# Mutating a minibinder against the bacterial ferric uptake regulation protein

Target, ferric uptake regulation protein: MKDYEVIFREFLKEKNLKLTKPRKIILEEVFKNHEHFNVDSLYDQIRKKHKDVSRATIYRTMPLLIESGLLKQSLRCQSKDHYEHVHGSSSHLHFLCVKCGKIFEAQNQDIEDKIRKLAEAIDFNIKEFNIGAKGICKDCQQKTIDI

Starting minibinder, 83 residues: SRRRRRRRRRRRRRRRRSSSSDDDDDYDYDDDDEDDDFFDELMAILQSAGSYDYYYYLFYGYYYLNNGFSSEEILALFRRLLA

Predicted structure:
């Protein structure tokens, strides 16, 4: 039994959880890859041989791996459904076109001030925030009339 | 978290009979079906709110779920945060 499997099994036992077959598959795939990865790439690799491991099970297992100390630094999703990495950190407003998938960025100080004021009201210290909206961009509106 | 997994007792009864020789043969039986419902509901909230960091909310959603919070509590919290 590999050292990381012993550590993870003992951690799960302390939480009254078990090293189930899906969790073992995920664990093995995580430690097979020596480079950085995200959940989507991990899921794609696992699906090649194990179609019964769901994306939900992977997301459930990742906090356990972090808490066990076997995985440092948070995984980030870098799929096109997660646009944070592509558009930089300075923009706080994102508009996603549901027709073409393009992202349009904006900044508005009044909106940012209101968010900070709401956070102050609950004594919350904002480190970072992002706001998104979905719609249909100008180009896609010109193609057809959509409801 | 054990109270959220009522159905595991039925599956465990069948699996325990076959796995008495080795403790490493435990399997995750019905959790994926119930977690898929939570996954779908959380994804709907995130998409409706226009959130782009699915990893962040899925990670903490499942972190809280794994630490004794109900799916209803977590979904209500995230609806409030993203409203």
């Amino acid at each position: 039994m590999k050292d990381y499997e012993v550590i993870f099994r003992e951690f799960l036992k302390e939480k009254n959880l078990k090293l189930t077959k899906p969790r073992k598959i995920i664990l093995e795939e995580v430690f097979k890859n020596h480079e950085h990865f995200n959940v989507d790439s991990l899921y794609d690799q696992i699906r090649k041989k194990h179609k019964d491991v769901s994306r939900a099970t992977i997301y459930r297992t990742m906090p356990l791996l972090i808490e066990s100390g076997l995985l440092k630094q948070s995984l980030r999703c870098q799929s096109k459904d997660h646009y944070e990495h592509v558009h930089g950190s300075s923009s706080h407003l994102h508009f996603l076109c549901v027709k073409c998938g393009k992202i349009f960025e904006a900044q508005n100080q009044d909106i940012e001030d209101k968010i900070r004021k709401l956070a102050e009201a609950i004594d919350f210290n904002i480190k970072e925030f992002n706001i998104g909206a979905k719609g249909i961009c100008k180009d896609c509106q010109q193609k057809t009339i959509d409801i | 978290s054990r109270r959220r997994r009522r159905r595991r007792r039925r599956r465990r009864r069948r699996r325990r009979r076959s796995s008495s020789s080795d403790d490493d043969d435990d399997y995750d039986y019905d959790d994926d079906d119930e977690d898929d419902d939570f996954f779908d509901e959380l994804m709907a909230i995130l998409q409706s709110a226009g959130s782009y960091d699915y990893y962040y909310y899925l990670f903490y959603g499942y972190y809280y779920l794994n630490n004794g919070f109900s799916s209803e509590e977590i979904l209500a919290l995230f609806r409030r945060l993203l409203a």

All structures and binding changes here are computed predictions, and none has been confirmed by measurement.

## Design 1: Y62F

Binder Tyr62, in helix 4, rests against target Ala56, Tyr59 and Arg60. Y62F on the target: probable improvement, and it becomes the current lead. Phe62 keeps those partners, the pose shifts, and binder Asp36 gains a hydrogen bond to target Ser54. The site seems to suit a ring without a polar hydroxyl.

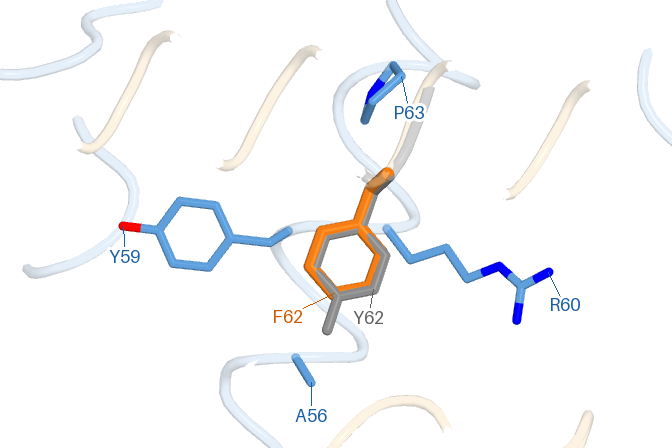
Y62F beside target Ala56, Tyr59, Arg60 and Pro63, with the old side chain gray, the new one orange and target residues blue. Here and below, any dashes link polar atoms that lie close in one sampled model; the text counts only contacts that most of the models share.

## Design 2: F62D

Binder Phe62 covers target Ala56, Tyr59 and Arg60. Under F62D, the interface is predicted to become far weaker, and the mutation is dropped. No reliable pose emerges. Despite the nearby arginine, a short, charged side chain probably cannot replace the ring's nonpolar packing.

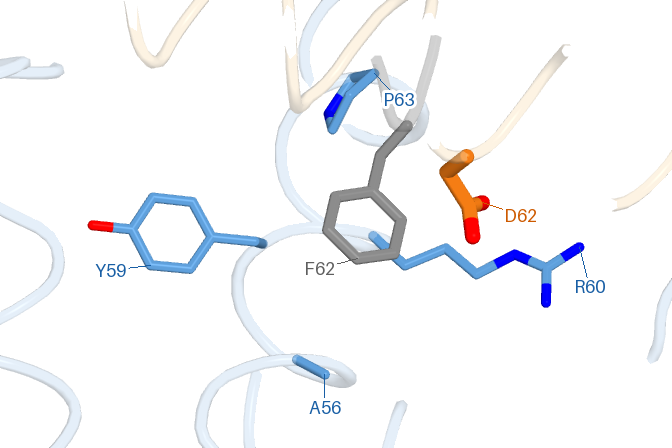
F62D overlaid on the earlier pose, near target Ala56, Tyr59, Arg60 and Pro63.

## Design 3: D53E+F62W

Binder loop residue Asp53 grazes target Ser79, while Phe62 sits on the target's Ala56, Tyr59 and Arg60. The variant is predicted to bind far less tightly than the current lead, which stays. Its placement is uncertain. Tryptophan may be too bulky here, though Glu53 could share the blame.

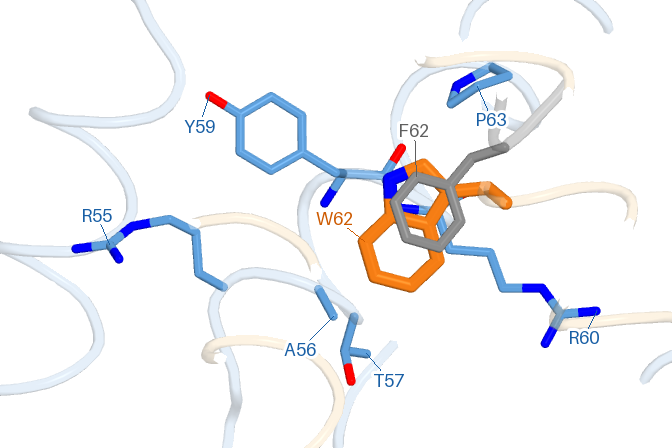
F62W overlaid on the earlier pose, near target Ala56, Tyr59 and Arg60.

## Design 4: Y27F+N66H

Binder loop residue Tyr27 brushes target Thr20 and Lys21. Asn66, in helix 4, hydrogen-bonds to target Arg60, backbone included, and touches target Leu64. The call for Y27F+N66H: predicted binding is down, so neither is kept. The complex cannot be modelled with confidence. Histidine may fail to reproduce the amide's bonding geometry, but the lost Tyr27 hydroxyl could also matter.

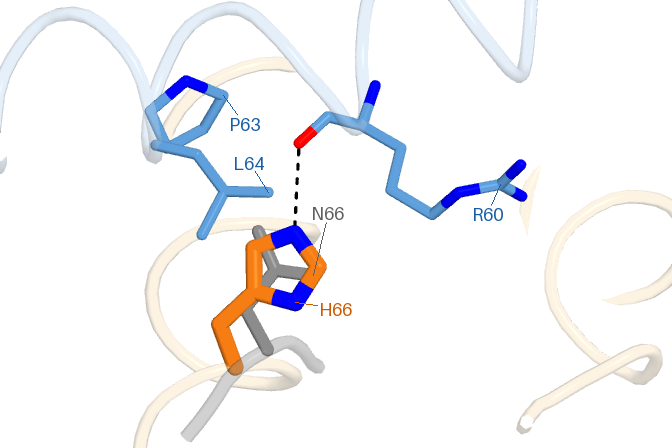
N66H beside target Arg60, Pro63 and Leu64.

## Design 5: F38L+Y56S

Binder Phe38, in helix 3, has no lasting target contact, and Tyr56, in helix 4, only skims target Gln78. Predicted verdict: equivalent binder, not carried forward. Neither replacement engages the target, although the pose moves and binder Tyr29 meets target Pro22. Both original rings appear dispensable for binding.

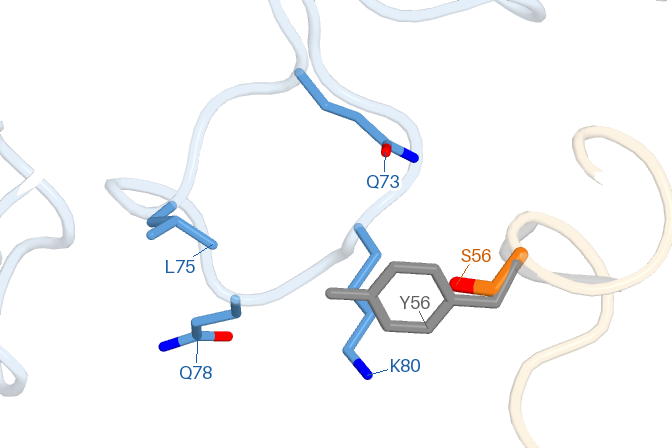
Y56S near target Gln73, Leu75, Gln78 and Lys80.

## Design 6: Y52N+F62Y

In the current lead, binder loop residue Tyr52 makes no stable contact, and Phe62 lies on target Ala56, Tyr59 and Arg60. Y52N+F62Y on the target: probable impairment, so it is set aside. Asn52 forms a backbone hydrogen bond with target Ser79, but in the shifted pose binder Tyr62 leaves target Ala56 and binder Asp36 releases target Ser54. This fits a preference for Phe62, though Asn52 may contribute.

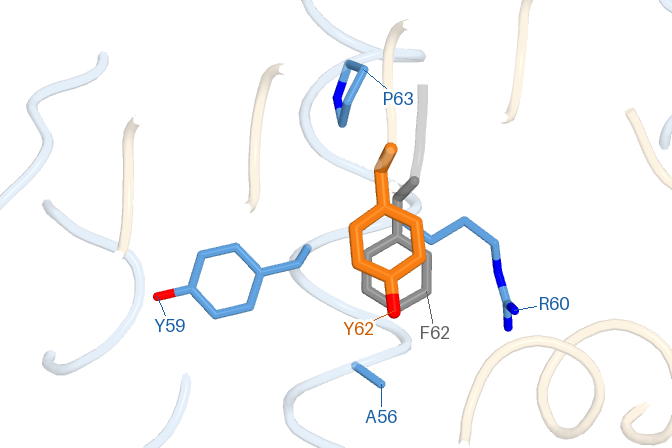
F62Y beside target Ala56, Tyr59, Arg60 and Pro63.

## Design 7: N67Q

Binder Asn67, in helix 4, hydrogen-bonds to target Lys15 and Glu67. Under N67Q, the interface is expected to be neither stronger nor weaker, and Asn67 stays. The longer amide bonds only to Glu67, suggesting that the Lys15 link adds little.

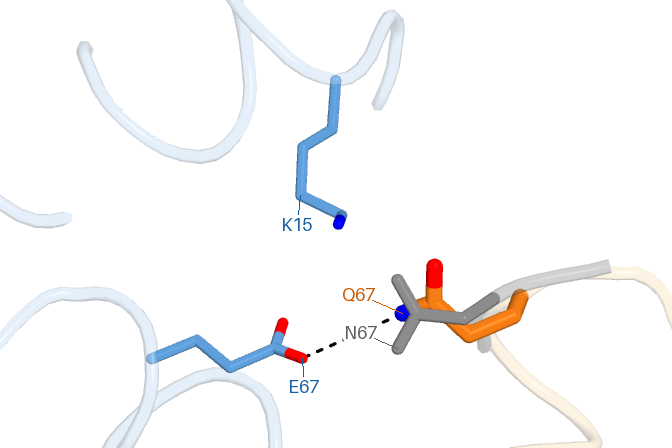
N67Q beside target Lys15 and Glu67.

## Design 8: D30S

Binder Asp30, in helix 3, forms a salt bridge with target Arg23. The variant is predicted to bind about as tightly as the current lead and is not adopted. Ser30 has no steady partner. The bridge may be worth little because water competes for both charges.

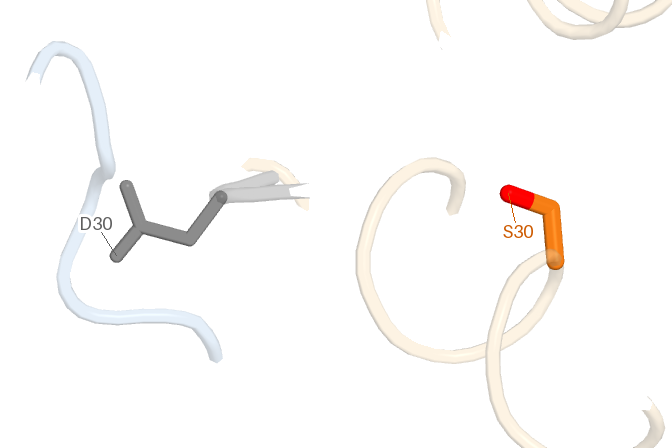
D30S with the old binder overlaid on the new pose and no target residue close enough to draw.

## Design 9: S18H+F59A

Binder Ser18, in helix 2, has no regular target partner, while Phe59, in helix 4, leans on target Pro63 and Ile66. The call: predicted binding is down, and the pair is discarded. His18 remains unengaged, and Ala59 only grazes target Tyr59, Pro63, Asp81 and Tyr83. Binder Tyr55 switches from target Asp81 to Asp40. Stripping the ring from a hydrophobic patch is the likelier cause.

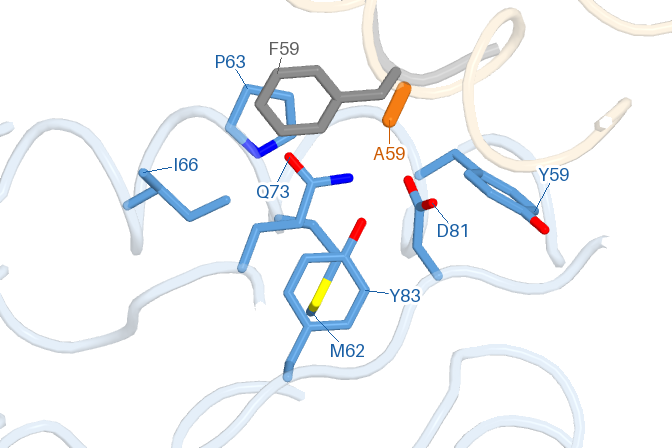
F59A near target Tyr59, Pro63, Ile66, Asp81 and Tyr83.

## Design 10: D31E+F59Y

Binder Asp31, in helix 3, makes no persistent contact, and Phe59 rests on target Pro63 and Ile66. Predicted verdict: improved binder, now the current lead. Binder Tyr59 keeps the same packing, Glu31 finds no steady partner, and the pose shifts, costing binder Asn67 its bond to target Glu67. These contacts do not explain the gain, and neither mutation can be credited alone.

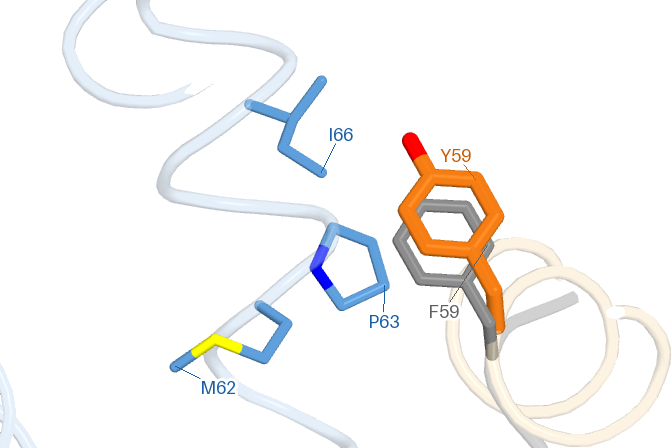
F59Y with the old binder overlaid on the new pose, near target Met62, Pro63 and Ile66.

## Design 11: D35M+Y55F

Binder Asp35, in helix 3, packs and forms a salt bridge with target Arg60. Tyr55, in helix 4, hydrogen-bonds to target Asp40 and contacts target Tyr59 and Lys80. D35M+Y55F on the target: probable impairment, and neither is retained. Met35 touches Arg60 without a polar bond, and Phe55 just brushes target Tyr59 and Asp81. As the pose moves, binder Asp32 loses target Thr57 and binder Leu65 loses target Arg60. Removing polar groups and loosening the packing together plausibly accounts for the decline.

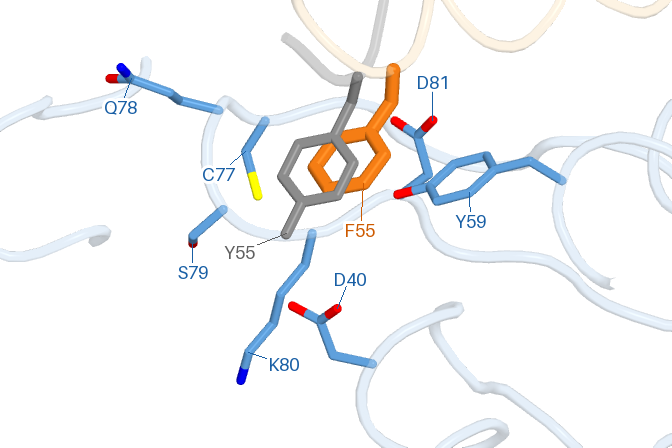
Y55F near target Asp40, Tyr59, Lys80 and Asp81.

## Design 12: F39Y

Binder Phe39, in helix 3, nestles against target Arg55, Ala56 and Tyr59. Under F39Y, the modelled interface is about equally strong, so Phe39 stays. Tyr39 keeps those neighbours, and a pose shift gives binder Glu31 a salt bridge to target Arg60. Either ring seems adequate.

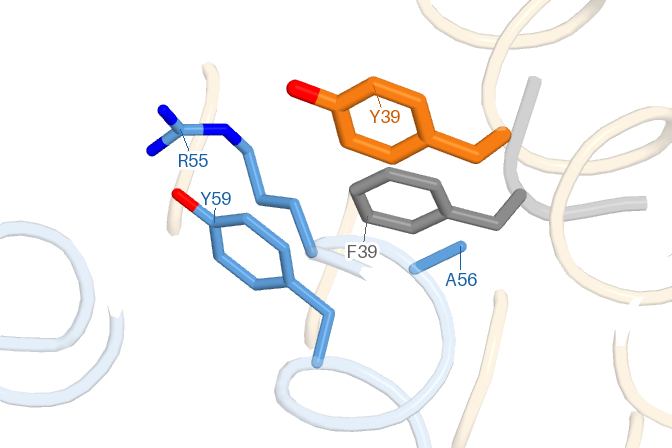
F39Y with the old binder overlaid on the new pose, near target Arg55, Ala56 and Tyr59.

## Design 13: Y56E+Y63L

In binder helix 4, Tyr56 now lacks a steady contact, while Tyr63 lies against target Pro63 and Glu67. The variant is expected to bind about as tightly as the current lead, which remains. Glu56 skims target Lys80, Leu63 preserves the packing, and the shifted pose restores binder Asn67's bond to target Glu67. Binder position 63 apparently needs no aromatic ring.

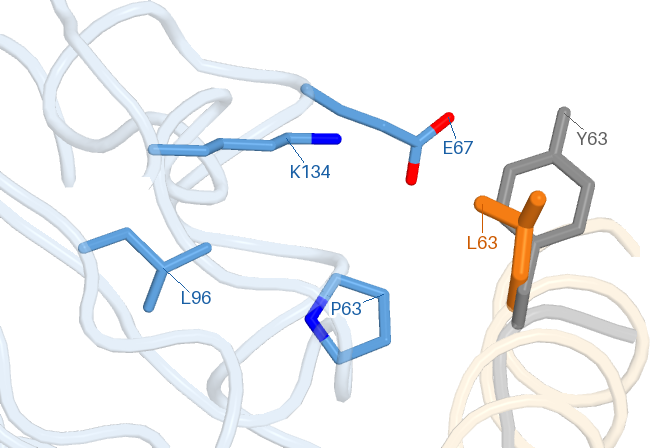
Y63L near target Pro63, Glu67, Leu96 and Lys134.

## Design 14: D36E+D53N

Binder Asp36, in helix 3, hydrogen-bonds to target Ser54, and loop residue Asp53 has no stable partner. The call: predicted binding is flat, and the pair is left behind. The pose shifts, Glu36 merely rests on Ser54, and Asn53 stays free. That hydrogen bond therefore looks replaceable.

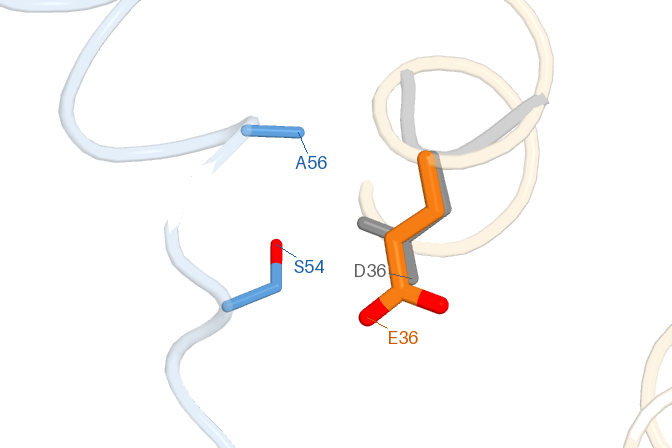
D36E beside target Ser54 and Ala56.

## Design 15: D35T+F69Y

Binder Asp35 holds its salt bridge to target Arg60, while loop residue Phe69 has no lasting contact. Predicted verdict: greatly improved binder, taken as the current lead. Thr35 hydrogen-bonds to Arg60 and packs against it and target Ala56, whereas Tyr69 remains unengaged.

In the shifted pose, binder Asp26 forms a backbone-to-backbone hydrogen bond with target Lys21, and binder Tyr27 packs on target Pro22 and hydrogen-bonds to target Asp52. Binder Asp32 releases target Thr57, and binder Phe62 leaves target Ala56. Threonine may fit because it is compact and, unlike methionine, offers a hydroxyl, but its effect is not separated from that of F69Y.

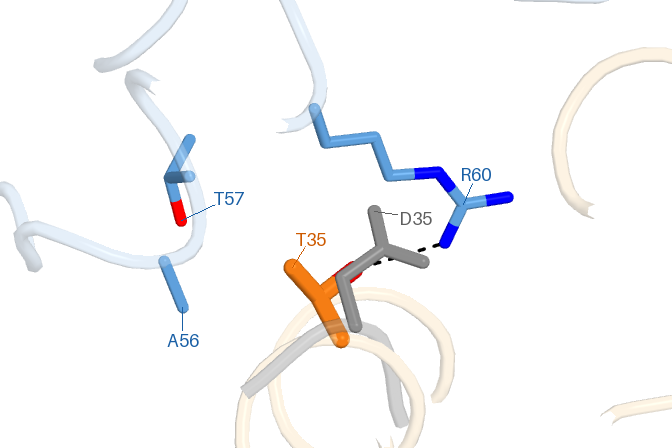
D35T with the old binder overlaid on the new pose, near target Ala56, Thr57 and Arg60.

## Design 16: Y56W+Y63F

Binder Tyr56 has no consistent target contact, and Tyr63 sits on target Pro63 and Glu67. Y56W+Y63F on the target: probable wash, and neither is kept. Trp56 finds no partner and Phe63 packs as before, so the Tyr63 hydroxyl seems unnecessary. Binder Tyr55 loses its hydrogen bond to target Asp40 without evident cost.

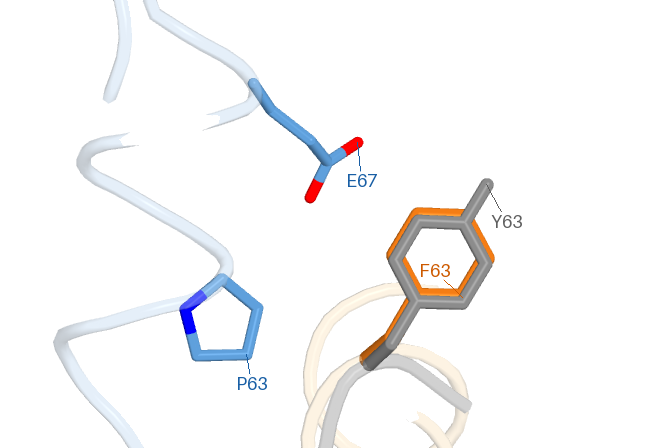
Y63F beside target Pro63 and Glu67.

## The final binder and what the target wants

Design 15 is the best overall. It carries D31E+D35T+F59Y+Y62F+F69Y, has a confidently modelled interface and is predicted to bind far better than the start.

Final sequence: SRRRRRRRRRRRRRRRRSSSSDDDDDYDYDEDDETDDFFDELMAILQSAGSYDYYYYLYYGFYYLNNGYSSEEILALFRRLLA

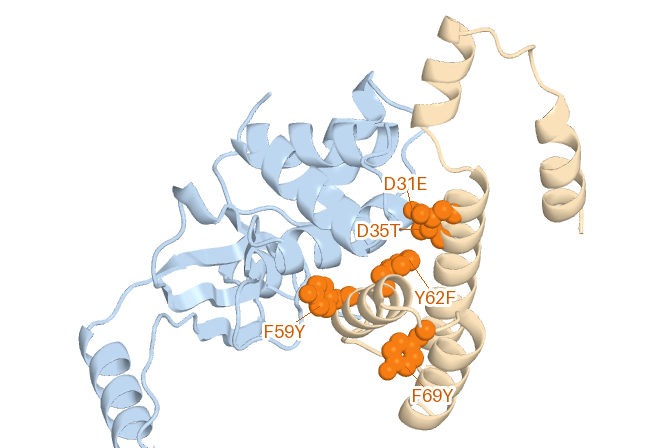
The final complex, with the target pale blue, the binder pale orange and side chains that differ from the start as orange spheres.

The predictions favor nonpolar packing from binder helices 3 and 4 along the target helix spanning Ala56 to Glu67. Binder position 62 does best with phenylalanine, against target Tyr59 and Arg60. Binder position 59 appears to need a ring over target Pro63 and Ile66, with tyrosine in the best design. Binder position 39 accepts phenylalanine or tyrosine, and 63 also tolerates leucine.

Around target Arg60, the favored design places hydrogen-bonding Thr35 and Asn66, supported by a salt bridge from Glu34. Binder Asp26 and Tyr27 extend the interface to target Lys21 and Pro22, while binder Tyr55 packs on target Tyr59. Binder positions 30, 36, 38, 56 and 67 look permissive.

The clearest change to avoid is aspartate at binder position 62. Trp62, Ala59, His66, Phe27, Met35 and Phe55 also appear in binders predicted to be weaker, though each was tested only alongside another mutation.